Scientist: The target is a reverse transcriptase zinc-binding domain-containing protein from Camelineae: MMKWIGGATGTCVLCDNNIETRDHLFFSCPFVSEIWAVIAKGIFKDKYSTDWSQLLDHVSNANQTQLESYLSRSAFQATVYTIWGERNGRRHGEEPHSTTLLTTWIDKHIRNKISTIRRMGDRRYDEAYQAWLISRT

The starting binder is a nanobody, numbered sequentially rather than by an antibody scheme: EVQLVESGGGQVETGGSLRLSCQASGSTVELIREAWFRQRPGKEREFVATIFLIGGFTTYGSSVKGRFTISRDNAKSTVYLQMNSLKPEDTAVYYCYAGDFGWESWGQGTQVTVSS

Computed backbone of the complex, before any changes:
């Protein structure tokens, strides 16, 4: 369940240059959009966007194949959770993490998530893993 | 609502160890961030350690890095803080924290006292 709260100071702690709103934080913020582009362009392709509503509509849409839906939802969820965690950490005095490190965390998480599919069937693992690798550049 | 209960605090001599536990109850599946904070006498509450849902990555405050370890047991909905090589400066009330979209929850705190 996602609840927008607007920052107490109003200023986004990730870029320090804009007002924090849901639409800024996901995904137009310059800090966030750098991460999102690396993670998502190869997955979303012509549906790639920094617009929250467009992205939410796409990941919720039944017109995707099972593989496409798995990868797009995984990328979307992992990125949203990572950004929210970094934002909360900064607001509570934690040291900031770089876009590169956070991108690495998301990539590693998704690779690990795909490996749990191996127990359900090797073919599904191979397809998801190859698609993820191809999407990384 | 998520409720957090700390345990494991107490009194220990300099150089000793303690393990704090934080048990979460309620809707606890896939909390984005769980952490420990502390408030030393006369000081503001400060960050100690965090564990993230994504990747299980951990981060530490500079004053505890190398001495404290945060970990999670998902089956027990419990987060731990292993505190080694304790110093008098570690004397504080330690608070468990959980954050998710639109809400955060704090435990009531558990006292750790490190004697000379």
């Amino acid at each position: 369940m996602m609840k927008w709260i607007g920052g107490a100071t109003g200023t986004c702690v990730l870029c320090d240059n804009n007002i924090e709103t849901r639409d800024h934080l996901f995904f137009s913020c310059p800090f966030v959009s750098e991460i999102w582009a690396v993670i998502a362009k190869g997955i979303f392709k012509d549906k790639y966007s920094t617009d929250w509503s467009q992205l939410l509509d796409h990941v919720s849409n039944a017109n995707q194949t099972q593989l496409e839906s798995y990868l797009s939802r995984s990328a979307f969820q992992a990125t949203v959770y990572t950004i929210w965690g970094e934002r909360n950490g900064r607001r509570h005095g934690e040291e900031p993490h770089s876009t590169t490190l956070l991108t690495t965390w998301i990539d590693k998480h998704i690779r690990n998530k795909i490996s749990t599919i191996r127990r359900m069937g090797d073919r599904r693992y191979d397809e998801a893993y190859q698609a993820w690798l191809i999407s990384r550049t | 609502e998520v409720q957090l209960v700390e345990s494991g605090g107490g009194q220990v001599e300099t150089g000793g160890s303690l393990r704090l536990s934080c048990q979460a109850s309620g809707s606890t599946v896939e909390l984005i961030r769980e952490a420990w904070f502390r408030q030393r006498p006369g000081k503001e509450r400060e960050f100690v350690a965090t564990i993230f849902l994504i990747g299980g990555f951990t981060t530490y405050g500079s004053s505890v890095k190398g001495r404290f370890t945060i970990s999670r047991d998902n089956a027990k909905s419990t987060v731990y803080l292993q505190m080694n090589s304790l110093k008098p400066e570690d004397t504080a009330v330690y608070y468990c924290y959980a954050g998710d979209f639109g809400w955060e929850s704090w435990g009531q705190g558990t006292q750790v006292t490190v004697s000379s």

How does it sit?

Colleague: All structures and outcomes here are predicted, not measured. The binder's CDR1 and CDR3 meet a target helix around Tyr81 and Trp84, while CDR2 reaches across to Trp105 and His109. In a nearby target loop, Glu94 forms a salt bridge with binder Arg33, and His92 lies against framework and CDR3 residues.

Scientist: Is replacing the binder's Phe101 with Asp worth it?

Colleague: Probably not; binding is predicted to fall sharply. This CDR3 ring rests on target Met2, Val80, Tyr81 and Trp84, and with Asp no reliable complex emerges. A small charged group likely suits that greasy patch poorly.

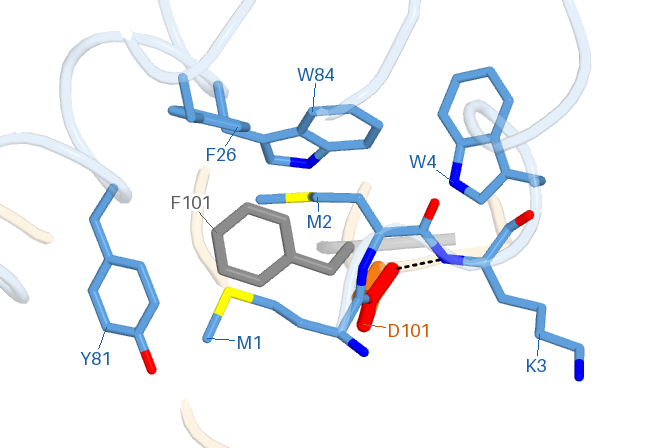
Phe101 to Asp near target Tyr81 and Trp84, with the old side chain gray, the new orange and target residues blue. In every panel, a dashed line is a polar contact in that particular model; a bond that most other predictions lack is treated as absent in the text.

Scientist: Does Phe52 to Trp impair binding?

Colleague: No, predicted binding improves. In CDR2, Trp keeps target Gly85 and Trp105, gives up His97, and adds Thr82 and Glu86; binder Arg33 also reaches Gly85. The larger ring probably covers the helix more fully. This becomes the best design so far.

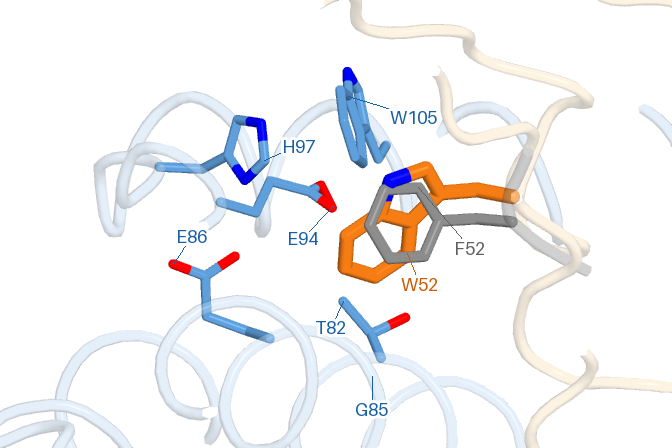
Phe52 to Trp beside target Thr82, Gly85, Glu86 and Trp105.

Scientist: Are Ile32 to Met, Phe57 to Ser and Phe101 to Leu together harmful or helpful?

Colleague: Harmful, by prediction. Met32 in CDR1 trades target Trp84 for Gly85. Ser57 in CDR2 hydrogen-bonds to target Trp105 but loses Lys108, while Leu101 stays on the greasy patch. Binder Leu53 also leaves target Tyr81. No single replacement can be blamed.

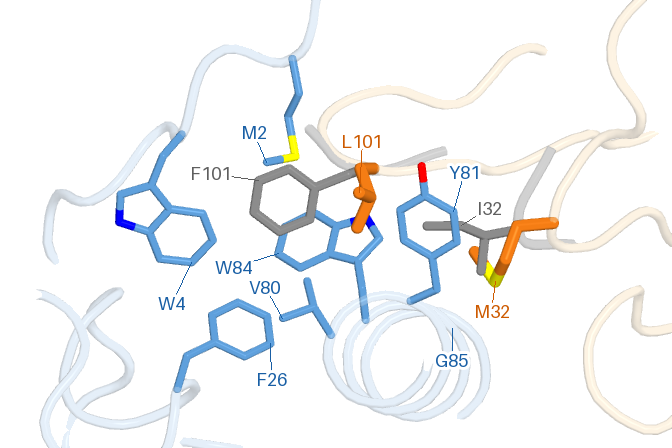
Phe101 to Leu and Ile32 to Met around target Tyr81, Trp84 and Gly85.

Scientist: Is a variant with Arg33 to Ile, Thr50 to Gly and Glu104 to Tyr worse than the best design so far?

Colleague: Yes, far worse in the prediction, with no dependable placement. Arg33's salt bridge and Thr50's hydrogen bond both went to target Glu94, and Glu104 hydrogen-bonded to target His92. Removing those polar partners together may leave the loop unanchored.

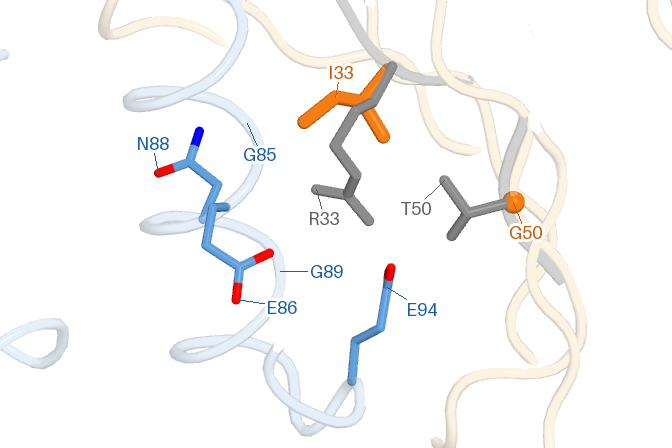
Arg33 to Ile and Thr50 to Gly near target Gly85 and Glu94, overlaid on the earlier pose.

Scientist: With Phe57 to Pro, Asp100 to Gln and Phe101 to Leu, should we expect improvement?

Colleague: No, expect no meaningful change, so the Trp52 design stays. Pro57 retains target Trp105 without Lys108, and Leu101 still covers Tyr81 and Trp84. Gln100 keeps the backbone hydrogen bond to target Trp84, which needs no particular side chain.

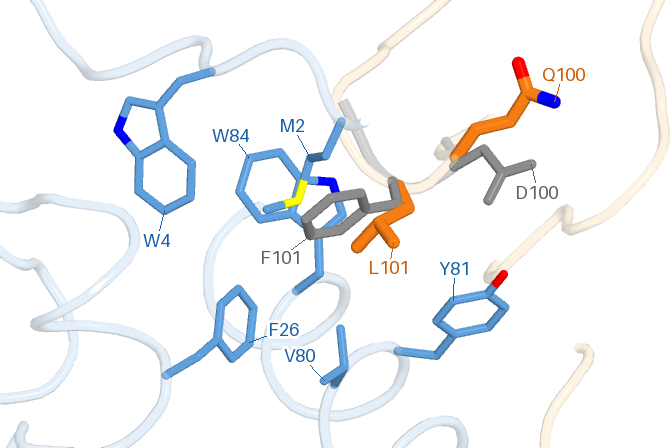
Phe101 to Leu and Asp100 to Gln near target Tyr81 and Trp84.

Scientist: What about Arg33 to Lys, Leu53 to Met and Phe101 to Leu? Worth it?

Colleague: Probably, yes. A gain is predicted, and all three carry forward. Lys33 preserves the salt bridge to target Glu94 and adds a hydrogen bond to Gly85's backbone. Met53 lets go of target Tyr81, Leu101 holds Tyr81 and Trp84, and binder Glu104 and Trp106 settle against target His92. The new bond may help, but this trial cannot apportion credit.

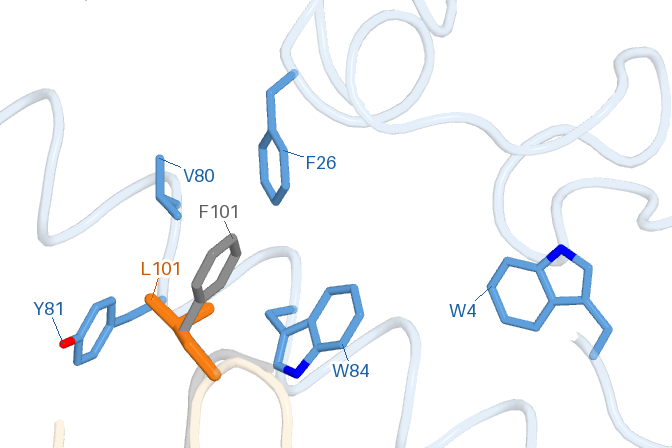
Phe101 to Leu beside target Val80, Tyr81 and Trp84.

Scientist: Does Phe57 to Glu impair binding?

Colleague: No, modelled binding is about the same, and Phe stays. Glu still leans on target Trp105 and forms a salt bridge with Lys108, perhaps just compensating for the lost ring.

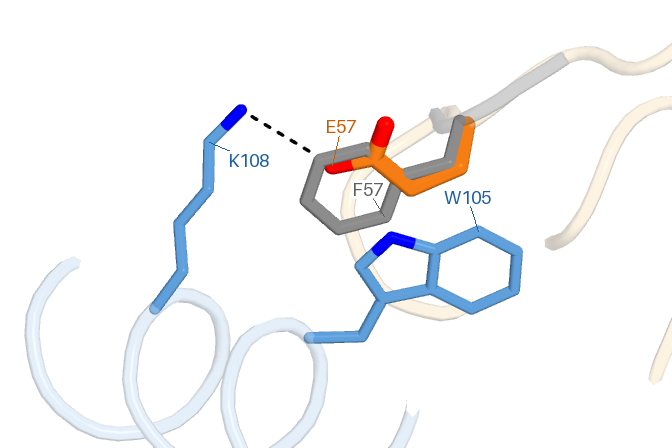
Phe57 to Glu beside target Trp105 and Lys108.

Scientist: Is Gly102 to Trp harmful or helpful?

Colleague: It is predicted to be harmful. This CDR3 glycine only grazes target Trp84. The new ring reaches target Ile5, but binder Glu104 and Trp106 lose their snug fit against His92, suggesting that the bulk shifts the loop.

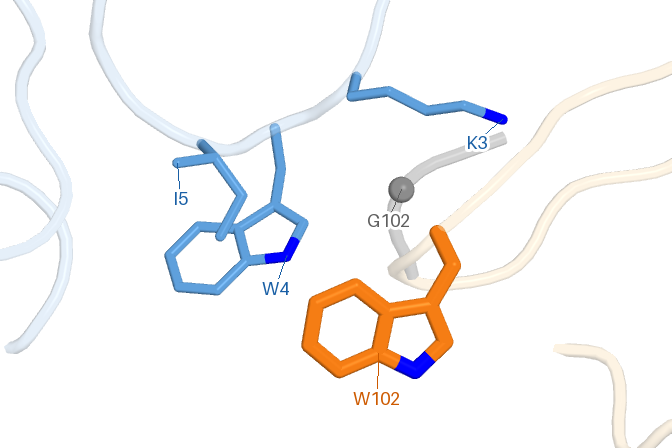
Gly102 to Trp near target Lys3, Trp4 and Ile5.

Scientist: Is the variant with Ile54 to Phe, Phe57 to Ile and Tyr97 to Ile worse?

Colleague: Yes, predicted to be much worse, without a credible docked arrangement. Ile54 sat against target Ile106 and His109, Phe57 against Trp105 and Lys108, and Tyr97 against His92. Position 57 has tolerated change, so I suspect the other two, though neither is isolated.

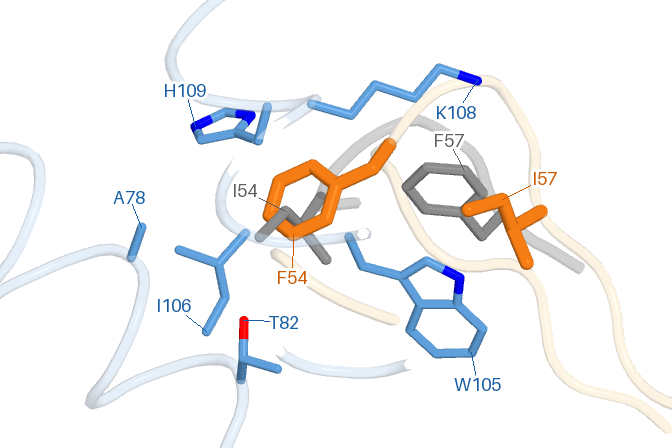
Ile54 to Phe and Phe57 to Ile near target Trp105, Ile106 and His109.

Scientist: Should Thr59 to Ile, Asp100 to Val and Gly102 to Pro improve the binder?

Colleague: No, expect a steep decline. Ile59 in CDR2 keeps target His97 and Trp105, and Pro102 touches target Met2, but Val100 loses the backbone hydrogen bond to Trp84. Val and Pro might distort CDR3, though any of the three could be responsible.

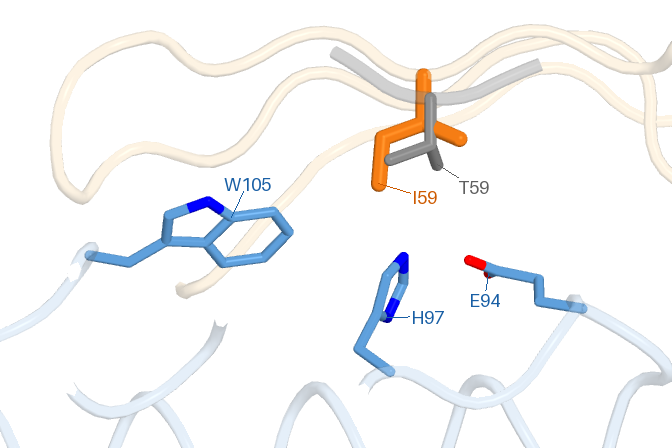
Thr59 to Ile near target Glu94, His97 and Trp105.

Scientist: Is Lys33 to Thr worth making?

Colleague: Probably not; predicted binding drops heavily, and the binder finds no convincing position. Thr is short and uncharged, so it likely cannot replace Lys's bonds to target Glu94 and Gly85.

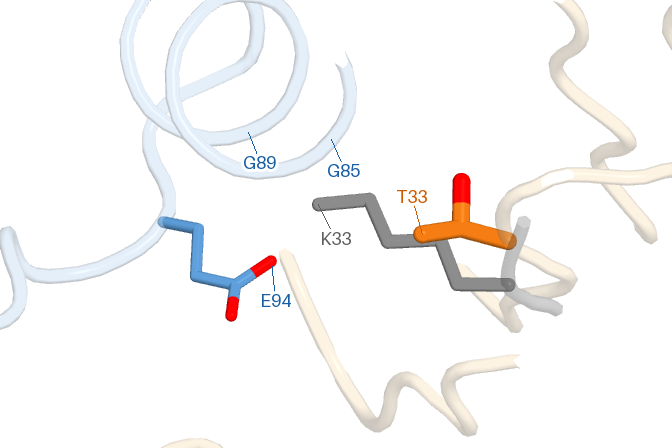
Lys33 to Thr near target Gly85, Gly89 and Glu94.

Scientist: Do Tyr97 to Pro, Asp100 to Tyr and Gly102 to Asn impair binding?

Colleague: Yes, severely in the model, which yields no trustworthy complex. Tyr97's ring against target His92 is gone, and Asp100's backbone bond to Trp84 may be disturbed. Proline could also disrupt the strand entering CDR3.

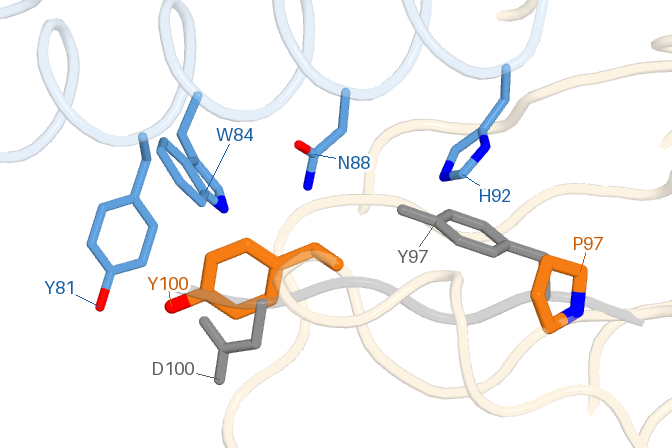
Asp100 to Tyr and Tyr97 to Pro near target Trp84 and His92, overlaid on the earlier pose.

Scientist: Is Trp52 to Tyr harmful or helpful?

Colleague: Harmful, according to the prediction. Tyr gains a hydrogen bond to target Glu94 but gives up Thr82 and Glu86, and binder Lys33 loses Gly85. Binder residues 54 and 55 gain contacts, apparently not enough. Like Phe, Tyr may be too small here.

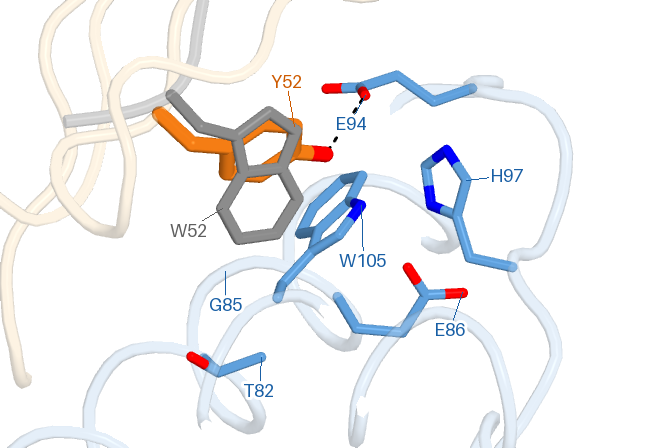
Trp52 to Tyr among target Thr82, Glu86, Glu94 and Trp105.

Scientist: Is Thr59 to Ile alone worse than the best design so far?

Colleague: Yes, its predicted binding is far worse. Both side chains touch target His97 and Trp105, so the contacts don't explain it. This replacement could by itself account for the decline in the earlier trial containing it.

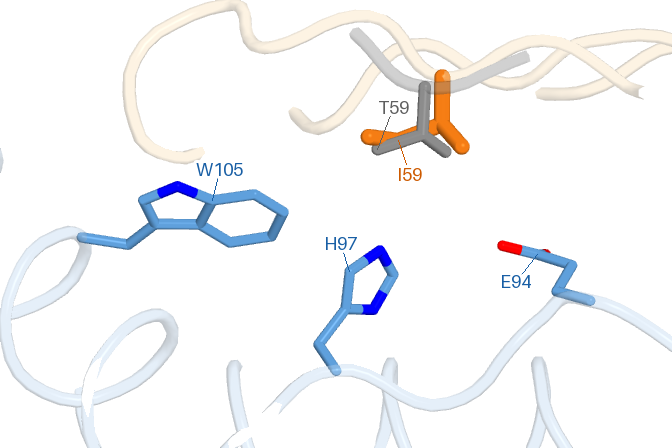
Thr59 to Ile beside target His97 and Trp105.

Scientist: If we introduced Thr59 to Val, Tyr97 to Asn and Leu101 to Lys, should the binder improve?

Colleague: No, expect a large decline, with no well-defined pose. Val removes the hydroxyl near target His97, Asn removes the ring against His92, and Lys brings charge to the Tyr81 and Trp84 patch. Each is a plausible cause.

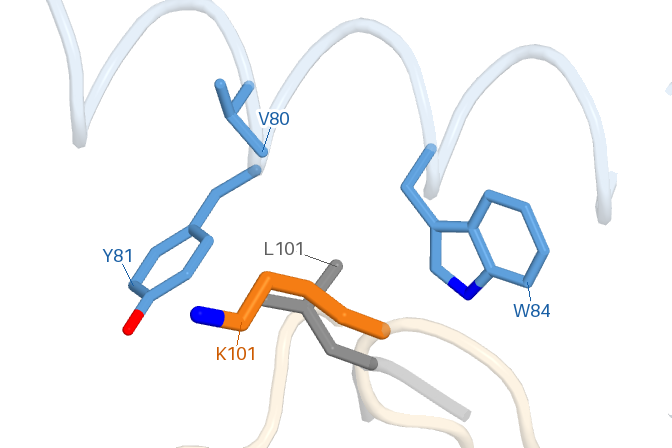
Leu101 to Lys near target Val80, Tyr81 and Trp84.

Scientist: Are Glu30 to Gly, Gly55 to Ala and Asp100 to Ser worth it?

Colleague: Probably, yes. Binding is predicted to rise, and all three are kept. Position 30 in CDR1 still only brushes target Tyr81, and Ser100 preserves the backbone bond to Trp84. Ala55's methyl turns a glancing contact with target His109 into a close one. That, or shedding two negative charges, might explain the gain.

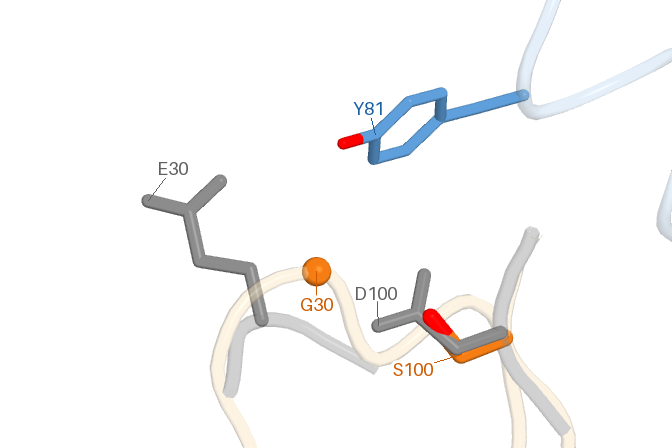
Asp100 to Ser and Glu30 to Gly near target Tyr81.

Scientist: Do Phe57 to Trp, Thr59 to Leu and Glu104 to Leu impair binding?

Colleague: Yes, greatly by prediction; no reliable bound arrangement appears. Trp adds bulk near target Trp105 and Lys108, while Leu104 cannot make Glu's hydrogen bond to His92. Losing Thr59 is again suspect, but not isolated here.

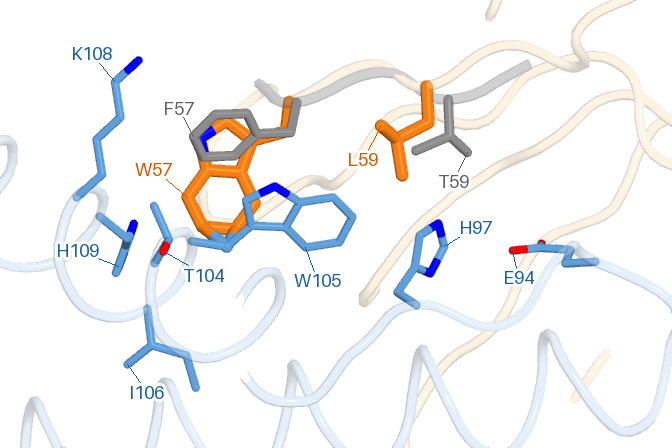
Phe57 to Trp and Thr59 to Leu near target His97, Trp105 and Lys108.

Scientist: Which design is best overall?

Colleague: The one carrying Gly30, Lys33, Trp52, Met53, Ala55, Ser100 and Leu101. It has a confidently modelled interface and is predicted to bind far better than the start: EVQLVESGGGQVETGGSLRLSCQASGSTVGLIKEAWFRQRPGKEREFVATIWMIAGFTTYGSSVKGRFTISRDNAKSTVYLQMNSLKPEDTAVYYCYAGSLGWESWGQGTQVTVSS

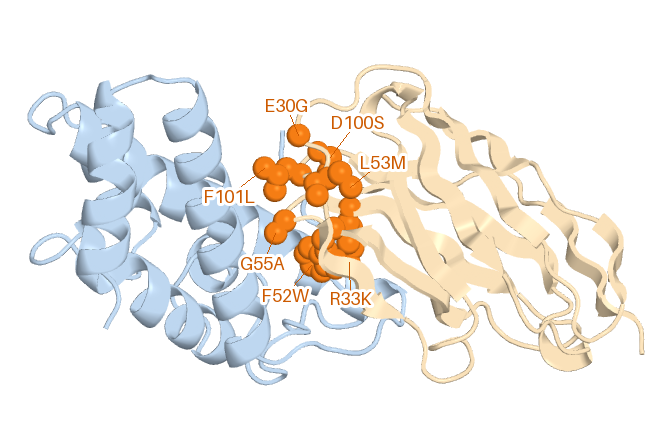
The final complex, target pale blue and binder pale orange, with side chains that differ from the start as orange spheres.

Scientist: So what does this target want?

Colleague: The predictions favor a long, positive side chain at binder position 33 for target Glu94, Trp at 52 over target Gly85, and a hydrophobic residue at 101 against target Tyr81 and Trp84. They favor keeping Thr59 and Gly102. Less certainly, since these changed only in combinations, they favor Tyr97 and Glu104 around target His92, Thr50 beside Glu94, and Ile54 and Ala55 against His109. Position 57 is fairly forgiving, and 100 accepts several polar residues that keep its backbone bond. Avoid charge at 101, short neutral residues at 33, smaller rings at 52, aliphatic replacements at 59 and bulk at 102.